Designing a minibinder against a Thiomicrospira dehydratase

The surface we are looking at is a helix and a neighbouring strand, with a loop between them, on 4a-hydroxytetrahydrobiopterin dehydratase from Thiomicrospira. A 70-residue minibinder covers it.

Here is the target: MSGSWRENKNSTTLEAKFLFENYTALRDFLDEVAIVTETANLYPNISFGRDFASLIIYAAGDNLSAAEYKLAEDIQCKYQK

And here is the starting binder: SEYEEISKEELEELAKKAKKKLGIPEDAKIKGVEPSKNGNLIIFLRSKKGVLEAVFPGKKYKAPEEYLNQ

This is the structural model for those sequences.
């Protein structure tokens, strides 16, 4: 499944890449991520093209906390492909 | 309560802060701004490498007409 989250060695980032069949699916995903990030008050770096989105969640403090892991899970749940 | 229209200056400031916070290249320019399904702004940035970046500044703003997706 695309969207496997990977943690860096210093426990300061979580990264994932998501693939989409078309731009409509990607935009629906971004709309859902906007909701999830507002709820979490955590905002990832989001890079995207025509059929992919790459997200990086940065630790708000010194290291990743439960909040960042939860955000990654919540974002993953919004990905349907 | 109600979304306020964000000025051009505020939009640029939000983009500048997001670039710093999120590690987006400083040369990235605002390509467009669109409302998400729940009314949050999505700011689209593009750098020299051509990759689009999406930034969510929060729920409180509506984009100026000149920045709406065309």
């Amino acid at each position: 499944m695309s969207g496997s989250w990977r943690e860096n060695k210093n426990s300061t980032t979580l990264e994932a890449k998501f693939l989409f069949e078309n731009y409509t699916a990607l935009r629906d995903f971004l709309d859902e991520v906007a909701i999830v990030t507002e709820t979490a008050n955590l905002y990832p770096n989001i890079s995207f093209g025509r059929d992919f989105a790459s997200l990086i969640i940065y630790a708000a403090g010194d290291n990743l906390s439960a909040a960042e892991y939860k955000l990654a899970e919540d974002i993953q749940c919004k990905y349907q492909k | 309560s109600e979304y306020e229209e964000i000025s051009k200056e505020e939009l640029e400031e939000l983009a500048k802060k997001a670039k710093k916070k999120l590690g987006i290249p400083e040369d990235a320019k605002i390509k467009g701004v669109e409302p998400s399904k729940n009314g949050n702004l999505i700011i689209f940035l593009r750098s020299k490498k051509g990759v689009l970046e999406a930034v969510f500044p929060g729920k409180k703003y509506k984009a100026p007409e000149e920045y709406l997706n065309q």

The binder's third strand pairs with the target's strand at Ile46 and Phe48, while its first strand and the following loop face the target's helix. All the structures and binding outcomes we'll see are computed, and none is measured. Each variant changes the best design so far and is compared with it.

1. For the Ala54→Gly variant, we'd expect weaker binding than the starting design's. In the binder's third strand, Ala54 pairs backbones with target Ile46 and rests against target Ile46 and Phe48. With glycine, no reliable pose emerges, perhaps because the methyl group is gone and the strand is floppier. Alanine stays.

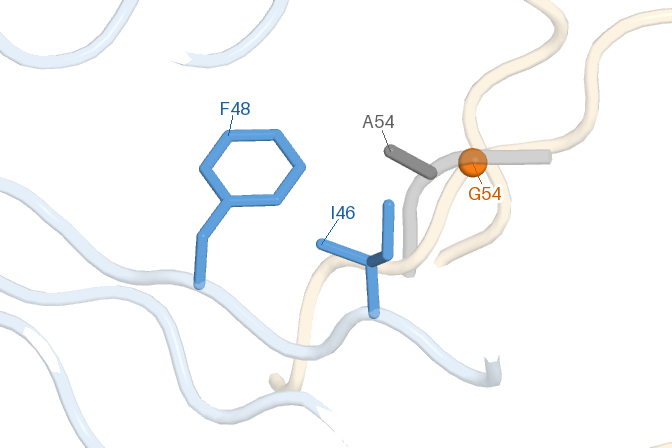
Ala54→Gly is laid onto the earlier design's pose beside target Ile46 and Phe48, with the old side chain gray, the new orange and the target's residues blue. Throughout, dashed lines are the polar contacts of just the one model drawn; the discussion ignores those that don't recur across predictions.

2. Once Leu52→Asn + Gly58→Glu is introduced, the predicted interaction strengthens greatly. On the third strand, asparagine keeps leucine's backbone pairing and packing with target Phe48, and its amide adds a hydrogen bond to that residue's backbone. In the following loop, glutamate lies against target Tyr43, which glycine only grazed. Either could account for the gain, and both are carried forward.

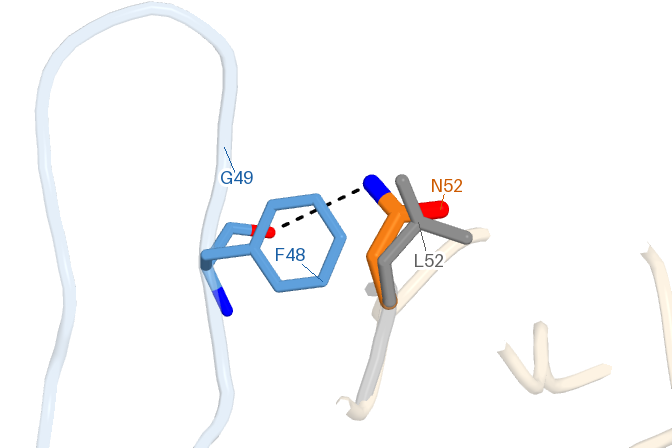
Leu52→Asn is shown with target Phe48 and Gly49.

3. The binder bearing Gly23→Gln + Glu34→Ile is predicted to engage the target far less tightly than the best design so far. The loop glutamine reaches target Tyr58, but binder Leu22 loses its backbone hydrogen bond there. On the first strand, isoleucine replaces a salt bridge to target Arg27 with simple packing, plausibly a poor trade beside a positive charge. We keep neither.

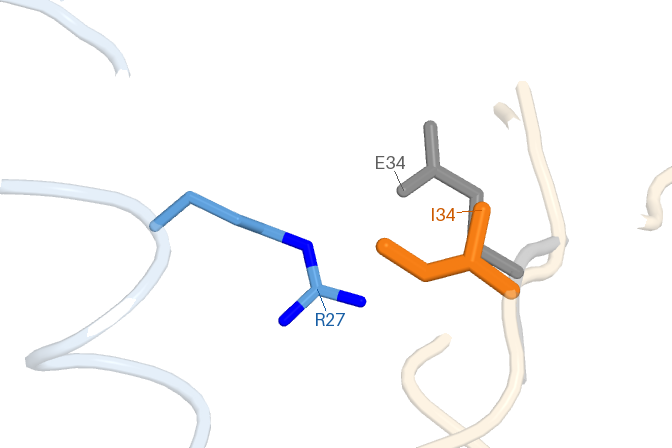
Glu34→Ile is shown with target Arg27.

4. Modelled engagement by the Ser36→Gln + Glu53→Ser variant wanes sharply. Binder Ser36 was hydrogen-bonded to target Asp31, and binder Glu53 lay against target Ser47. The variant has no dependable pose, so we can't say whether lengthening one side chain or shortening the other is responsible. Both are dropped.

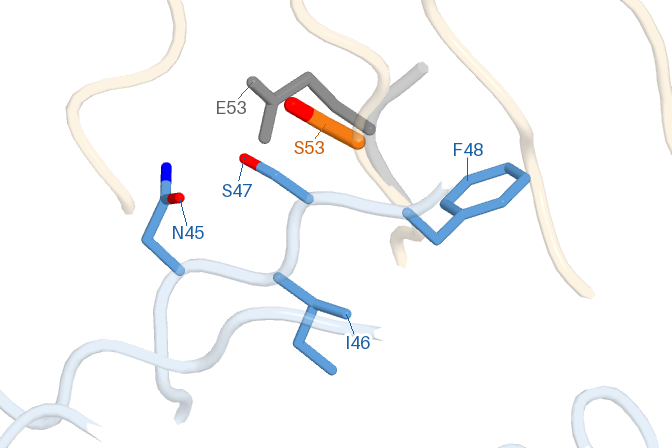
Glu53→Ser appears beside target Asn45 through Phe48.

5. For Glu34→Arg + Glu58→Val, we'd expect much weaker binding. The first change puts a positive charge where the binder met target Arg27, and the second shortens the side chain resting on target Tyr43. Charge repulsion is a reasonable guess, though there is no trustworthy pose to inspect. Both glutamates stay.

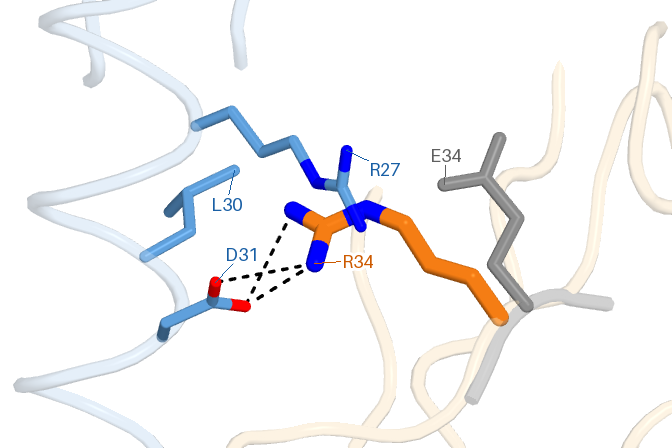
Glu34→Arg appears with target Arg27, Leu30 and Asp31.

6. Once Asn52→Tyr + Glu53→Trp is introduced, the computed interaction weakens severely. These third-strand neighbours were contacting target Phe48 and Ser47, and now the binder can't be placed with confidence. Adjacent large rings may crowd the paired strands, and asparagine's hydrogen-bonding amide is gone too. We set this pair aside.

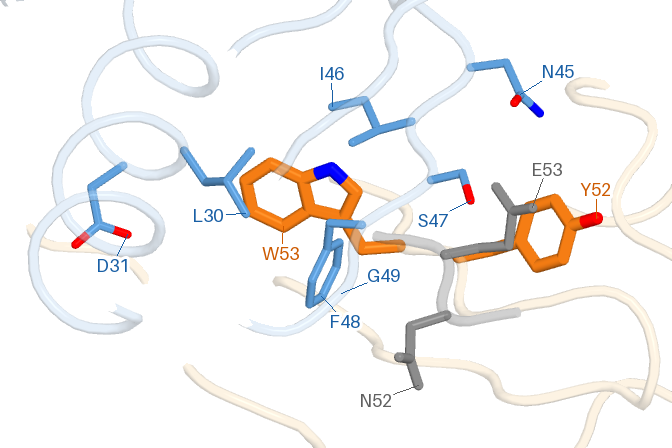
Asn52→Tyr + Glu53→Trp is shown with target Leu30, Asp31 and Asn45 through Gly49.

7. The binder bearing Ala63→Leu is predicted to engage more tightly than the best design so far, and takes its place. Neither side chain at this loop position touches the target consistently. Elsewhere, binder Lys37 gains packing against target Ile35, while binder Ser36 loses its hydrogen bond to target Asp31. The contacts don't really explain the gain.

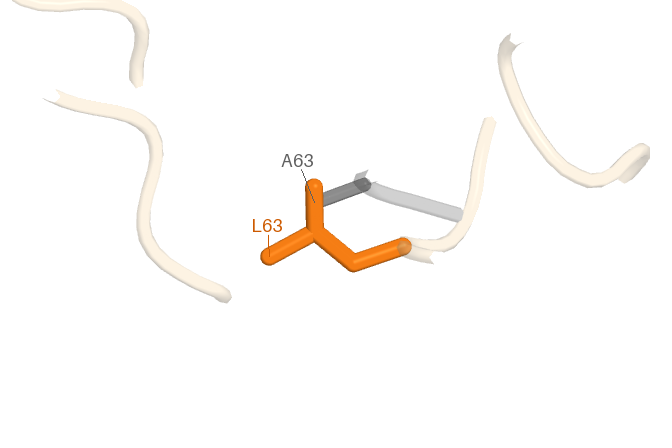
Ala63→Leu is shown with no target residue near enough to draw.

8. Predicted engagement by the Leu22→Val + Glu34→Val variant falls steeply. In the binder's helix, Val22 still touches target Asn45 but lacks leucine's backbone hydrogen bonds to target Asn45 and Tyr58. Binder Val34 hardly reaches target Arg27, so that salt bridge goes, as does the one from binder Lys37 to target Glu32. Any of these losses could matter, and neither change stays.

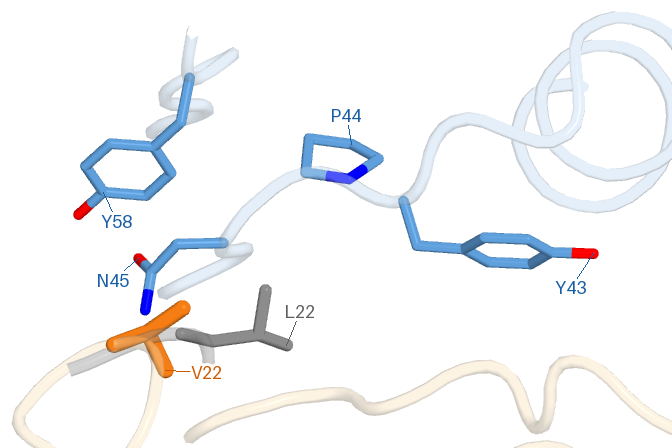
Leu22→Val appears with target Tyr43, Pro44, Asn45 and Tyr58.

9. For Ala54→Ile + Glu58→Gly, we'd expect far weaker binding. No convincing pose comes out. Isoleucine may be too bulky for alanine's place against target Ile46 and Phe48, while glycine removes the side chain that met target Tyr43. We can't separate those effects, and both changes are dropped.

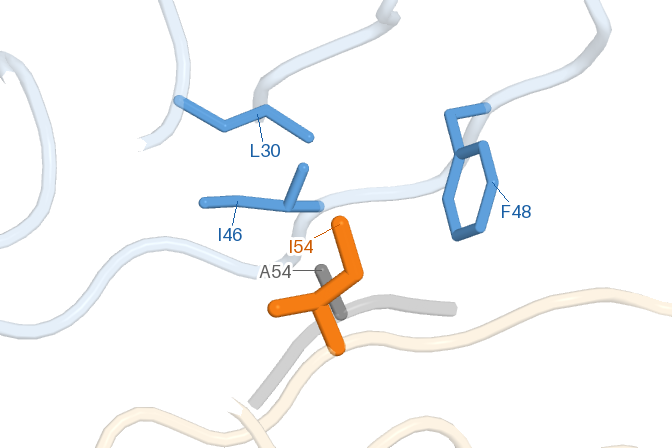
Ala54→Ile is shown with target Leu30, Ile46 and Phe48.

10. Once Lys37→Tyr + Asn52→Gln is introduced, the modelled interaction weakens greatly, and the pose becomes uncertain. The binder's loop lysine lay along target Asp31 and Ile35 and formed a salt bridge with target Glu32, which tyrosine cannot replace. Glutamine keeps an amide, but may overshoot the backbone of target Phe48. We keep neither.

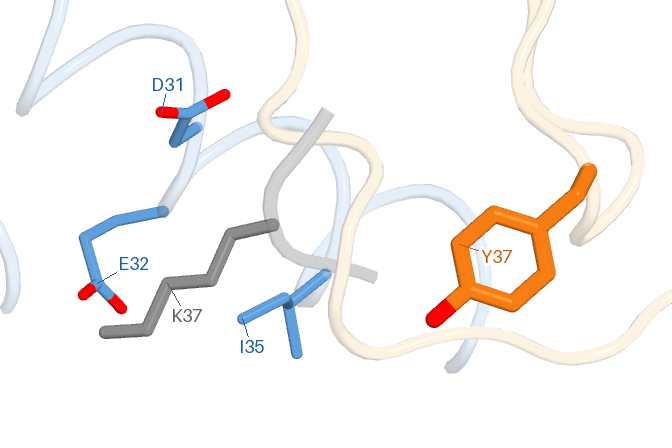
Lys37→Tyr is laid onto the earlier design's pose beside target Asp31, Glu32 and Ile35.

11. The binder bearing Leu22→Phe + Glu53→Gln is expected to engage more tightly than the best design so far. Phenylalanine gives up leucine's backbone hydrogen bonds but spreads across target Pro44, Asn45 and Tyr58. Glutamine sits against target Ser47 as glutamate did, without the charge. Broader packing may help, though the changes aren't tested separately. Both are carried forward.

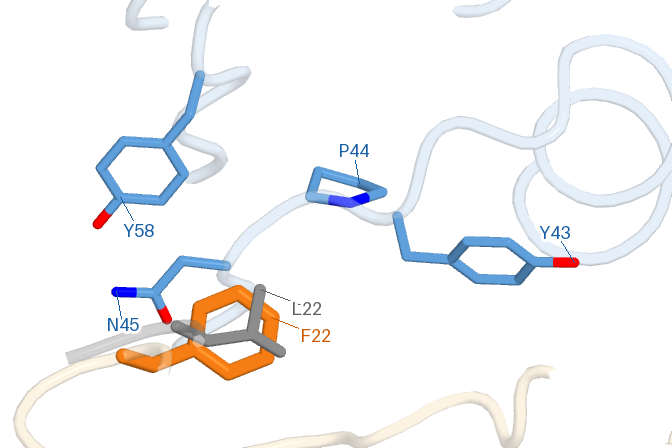
Leu22→Phe appears with target Tyr43, Pro44, Asn45 and Tyr58.

12. Predicted engagement by the Asn38→Asp variant persists essentially unchanged. The binder's loop asparagine hydrogen-bonds to target Glu38 and the backbone of target Ala34, and leans on target Ala34 and Ile35. Aspartate retains only the Ile35 contact, which suggests those hydrogen bonds add little overall. With no gain, asparagine stays.

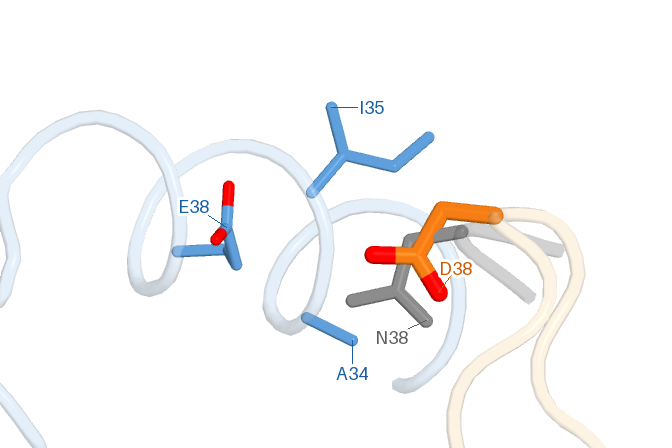
Asn38→Asp is shown with target Ala34, Ile35 and Glu38.

13. For Phe22→Glu + Glu34→Pro, we'd expect much weaker binding. A charge replaces the ring covering target Pro44, Asn45 and Tyr58, while proline removes the partner of target Arg27 and may distort the binder's first strand. Without a reliable pose, both remain suspects, and both are dropped.

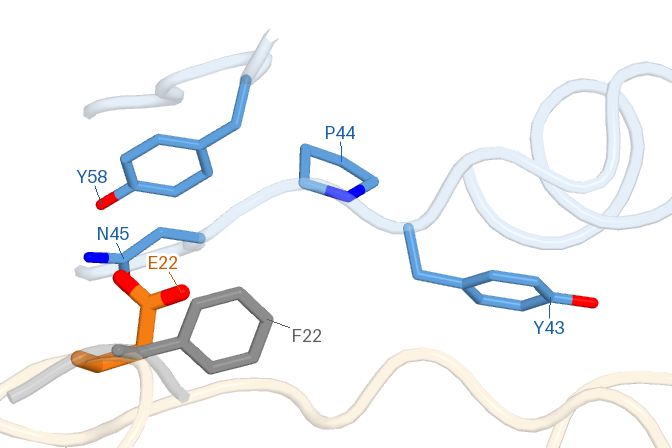
Phe22→Glu is laid onto the earlier design's pose beside target Tyr43, Pro44, Asn45 and Tyr58.

14. Once Lys21→Leu + Asn38→Trp is introduced, the predicted interaction weakens sharply. In the binder's helix, lysine only brushed target Tyr43, and leucine makes no lasting contact. Tryptophan trades asparagine's hydrogen bonds for one to target Glu32, lying against that residue and target Ile35. Its bulk may strain the loop, but the contacts offer no clear explanation. Neither stays.

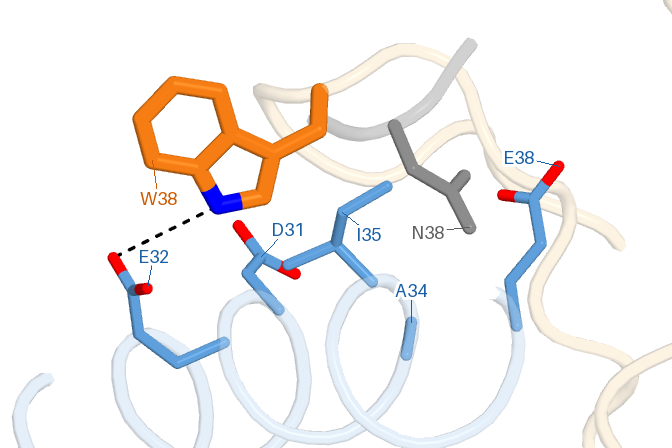
Asn38→Trp appears with target Asp31, Glu32, Ala34, Ile35 and Glu38.

15. The binder bearing Gln53→Tyr is predicted to engage about as tightly as the best design so far. Tyrosine rests on target Ser47 just as glutamine does, and binder Phe22 picks up a contact with target Tyr43. So this strand position seems to accept a ring without profiting from it. We keep glutamine.

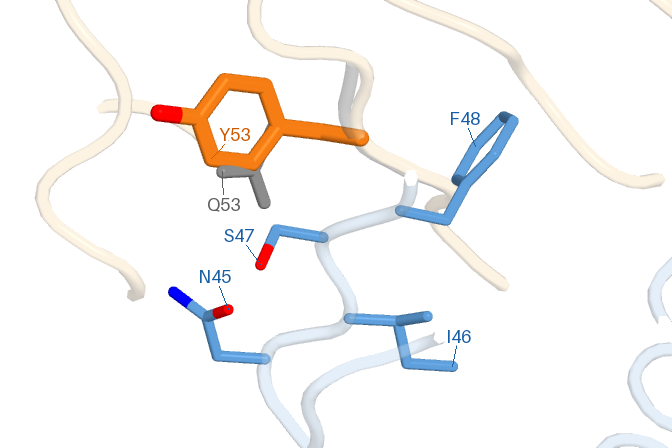
Gln53→Tyr is shown beside target Asn45 through Phe48.

16. Computed engagement by the Glu34→Gly variant wanes dramatically. The salt bridge to target Arg27 disappears, as does the backbone hydrogen bond from binder Lys37 to target Asp31. Binder Phe44 now touches the arginine, apparently without compensating. This lone change points to the glutamate's importance, although glycine's flexibility may add to the cost. Glutamate stays.

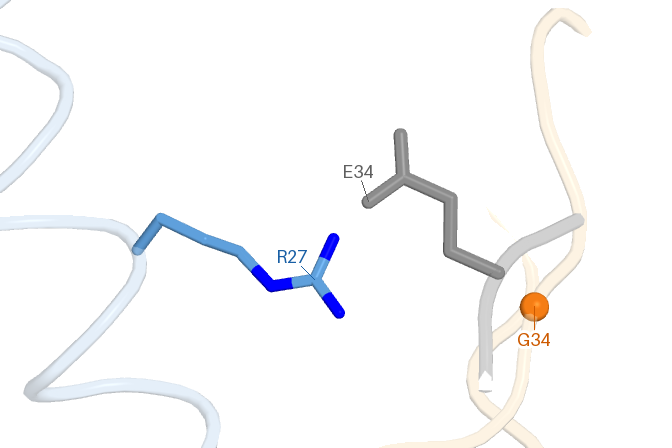
Glu34→Gly is shown with target Arg27.

17. For Asn38→Val + Gln53→Val, we'd expect far weaker binding. Binder Val38 keeps only the contact with target Ile35, and binder Val53 merely skims the target's strand. Aspartate at binder position 38 shed the same contacts harmlessly, so valine's branched, nonpolar side chain there, or the lost packing against target Ser47, seems a likelier cause. Both are dropped.

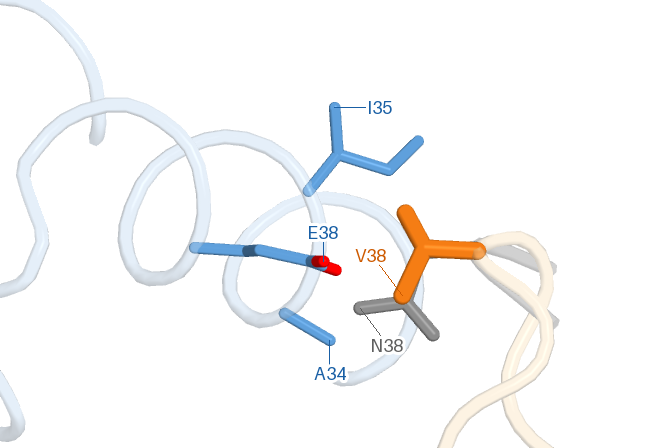
Asn38→Val appears with target Ala34, Ile35 and Glu38.

18. Once Gln53→Val + Phe56→Glu is introduced, the modelled interaction weakens greatly, leaving no dependable pose. The binder's loop phenylalanine was nestled among target Val33, Ala34, Thr37, Tyr43 and Ile46, a largely nonpolar patch where burying a charge would probably be costly. Replacing the glutamine against target Ser47 may also contribute. We keep neither.

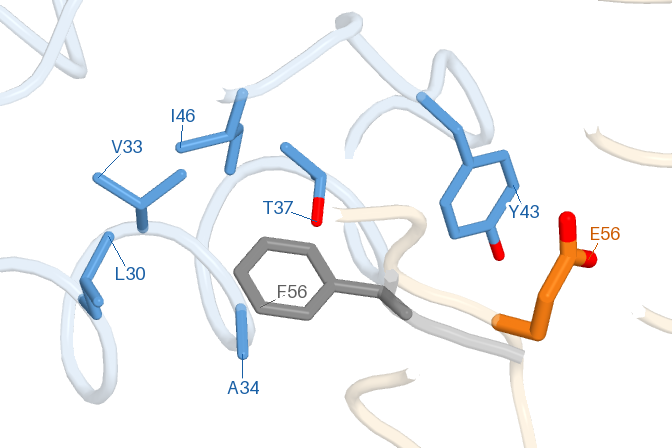
Phe56→Glu is shown with target Leu30, Val33, Ala34, Thr37, Tyr43 and Ile46.

That leaves variant 11 as the best overall. It carries Leu22→Phe + Leu52→Asn + Glu53→Gln + Gly58→Glu + Ala63→Leu, has a confidently modelled interface, and is predicted to bind far more strongly than the starting binder.

Here is its sequence: SEYEEISKEELEELAKKAKKKFGIPEDAKIKGVEPSKNGNLIIFLRSKKGVNQAVFPEKKYKLPEEYLNQ

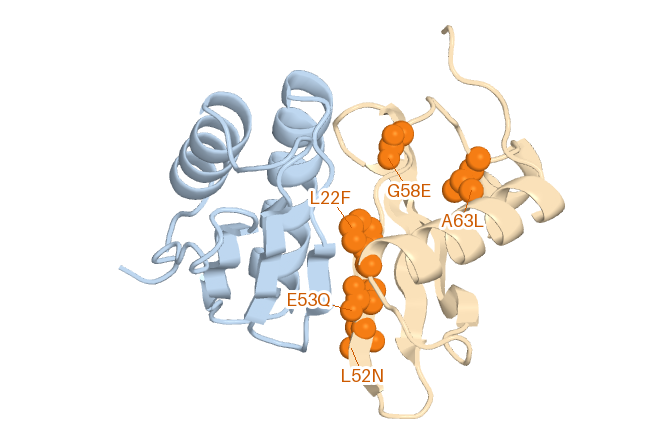
The whole final complex shows the target in pale blue and the binder in pale orange, with side chains that differ from the start as orange spheres.

So what does this target want? Along its strand, the predictions favor backbone pairing, with binder Asn52 offering a short amide to target Phe48 and a small binder Ala54 fitting against target Ile46. Between them, binder position 53 accepts glutamine or tyrosine. Along the target's helix, they favor complementary charges, most clearly binder Glu34 opposite target Arg27, since every variant that replaces it fares far worse. Binder Lys37 opposite target Glu32 fits the same theme, and binder position 38 takes asparagine or aspartate.

The favored design also sets binder Phe56 in the nonpolar patch, binder Phe22 over target Pro44, Asn45 and Tyr58, and binder Glu58 against target Tyr43. The evidence for these, as for binder Asn52 and Lys37, comes only from paired changes. Binder Leu63 helps without any steady contact.

The predictions argue most directly against losing the binder's glutamate at 34 or putting glycine at 54. More tentatively, they argue against bulk at binder positions 52 and 54, large or branched nonpolar side chains at 38, short ones at 53, and a negative charge in place of the ring at 22 or 56.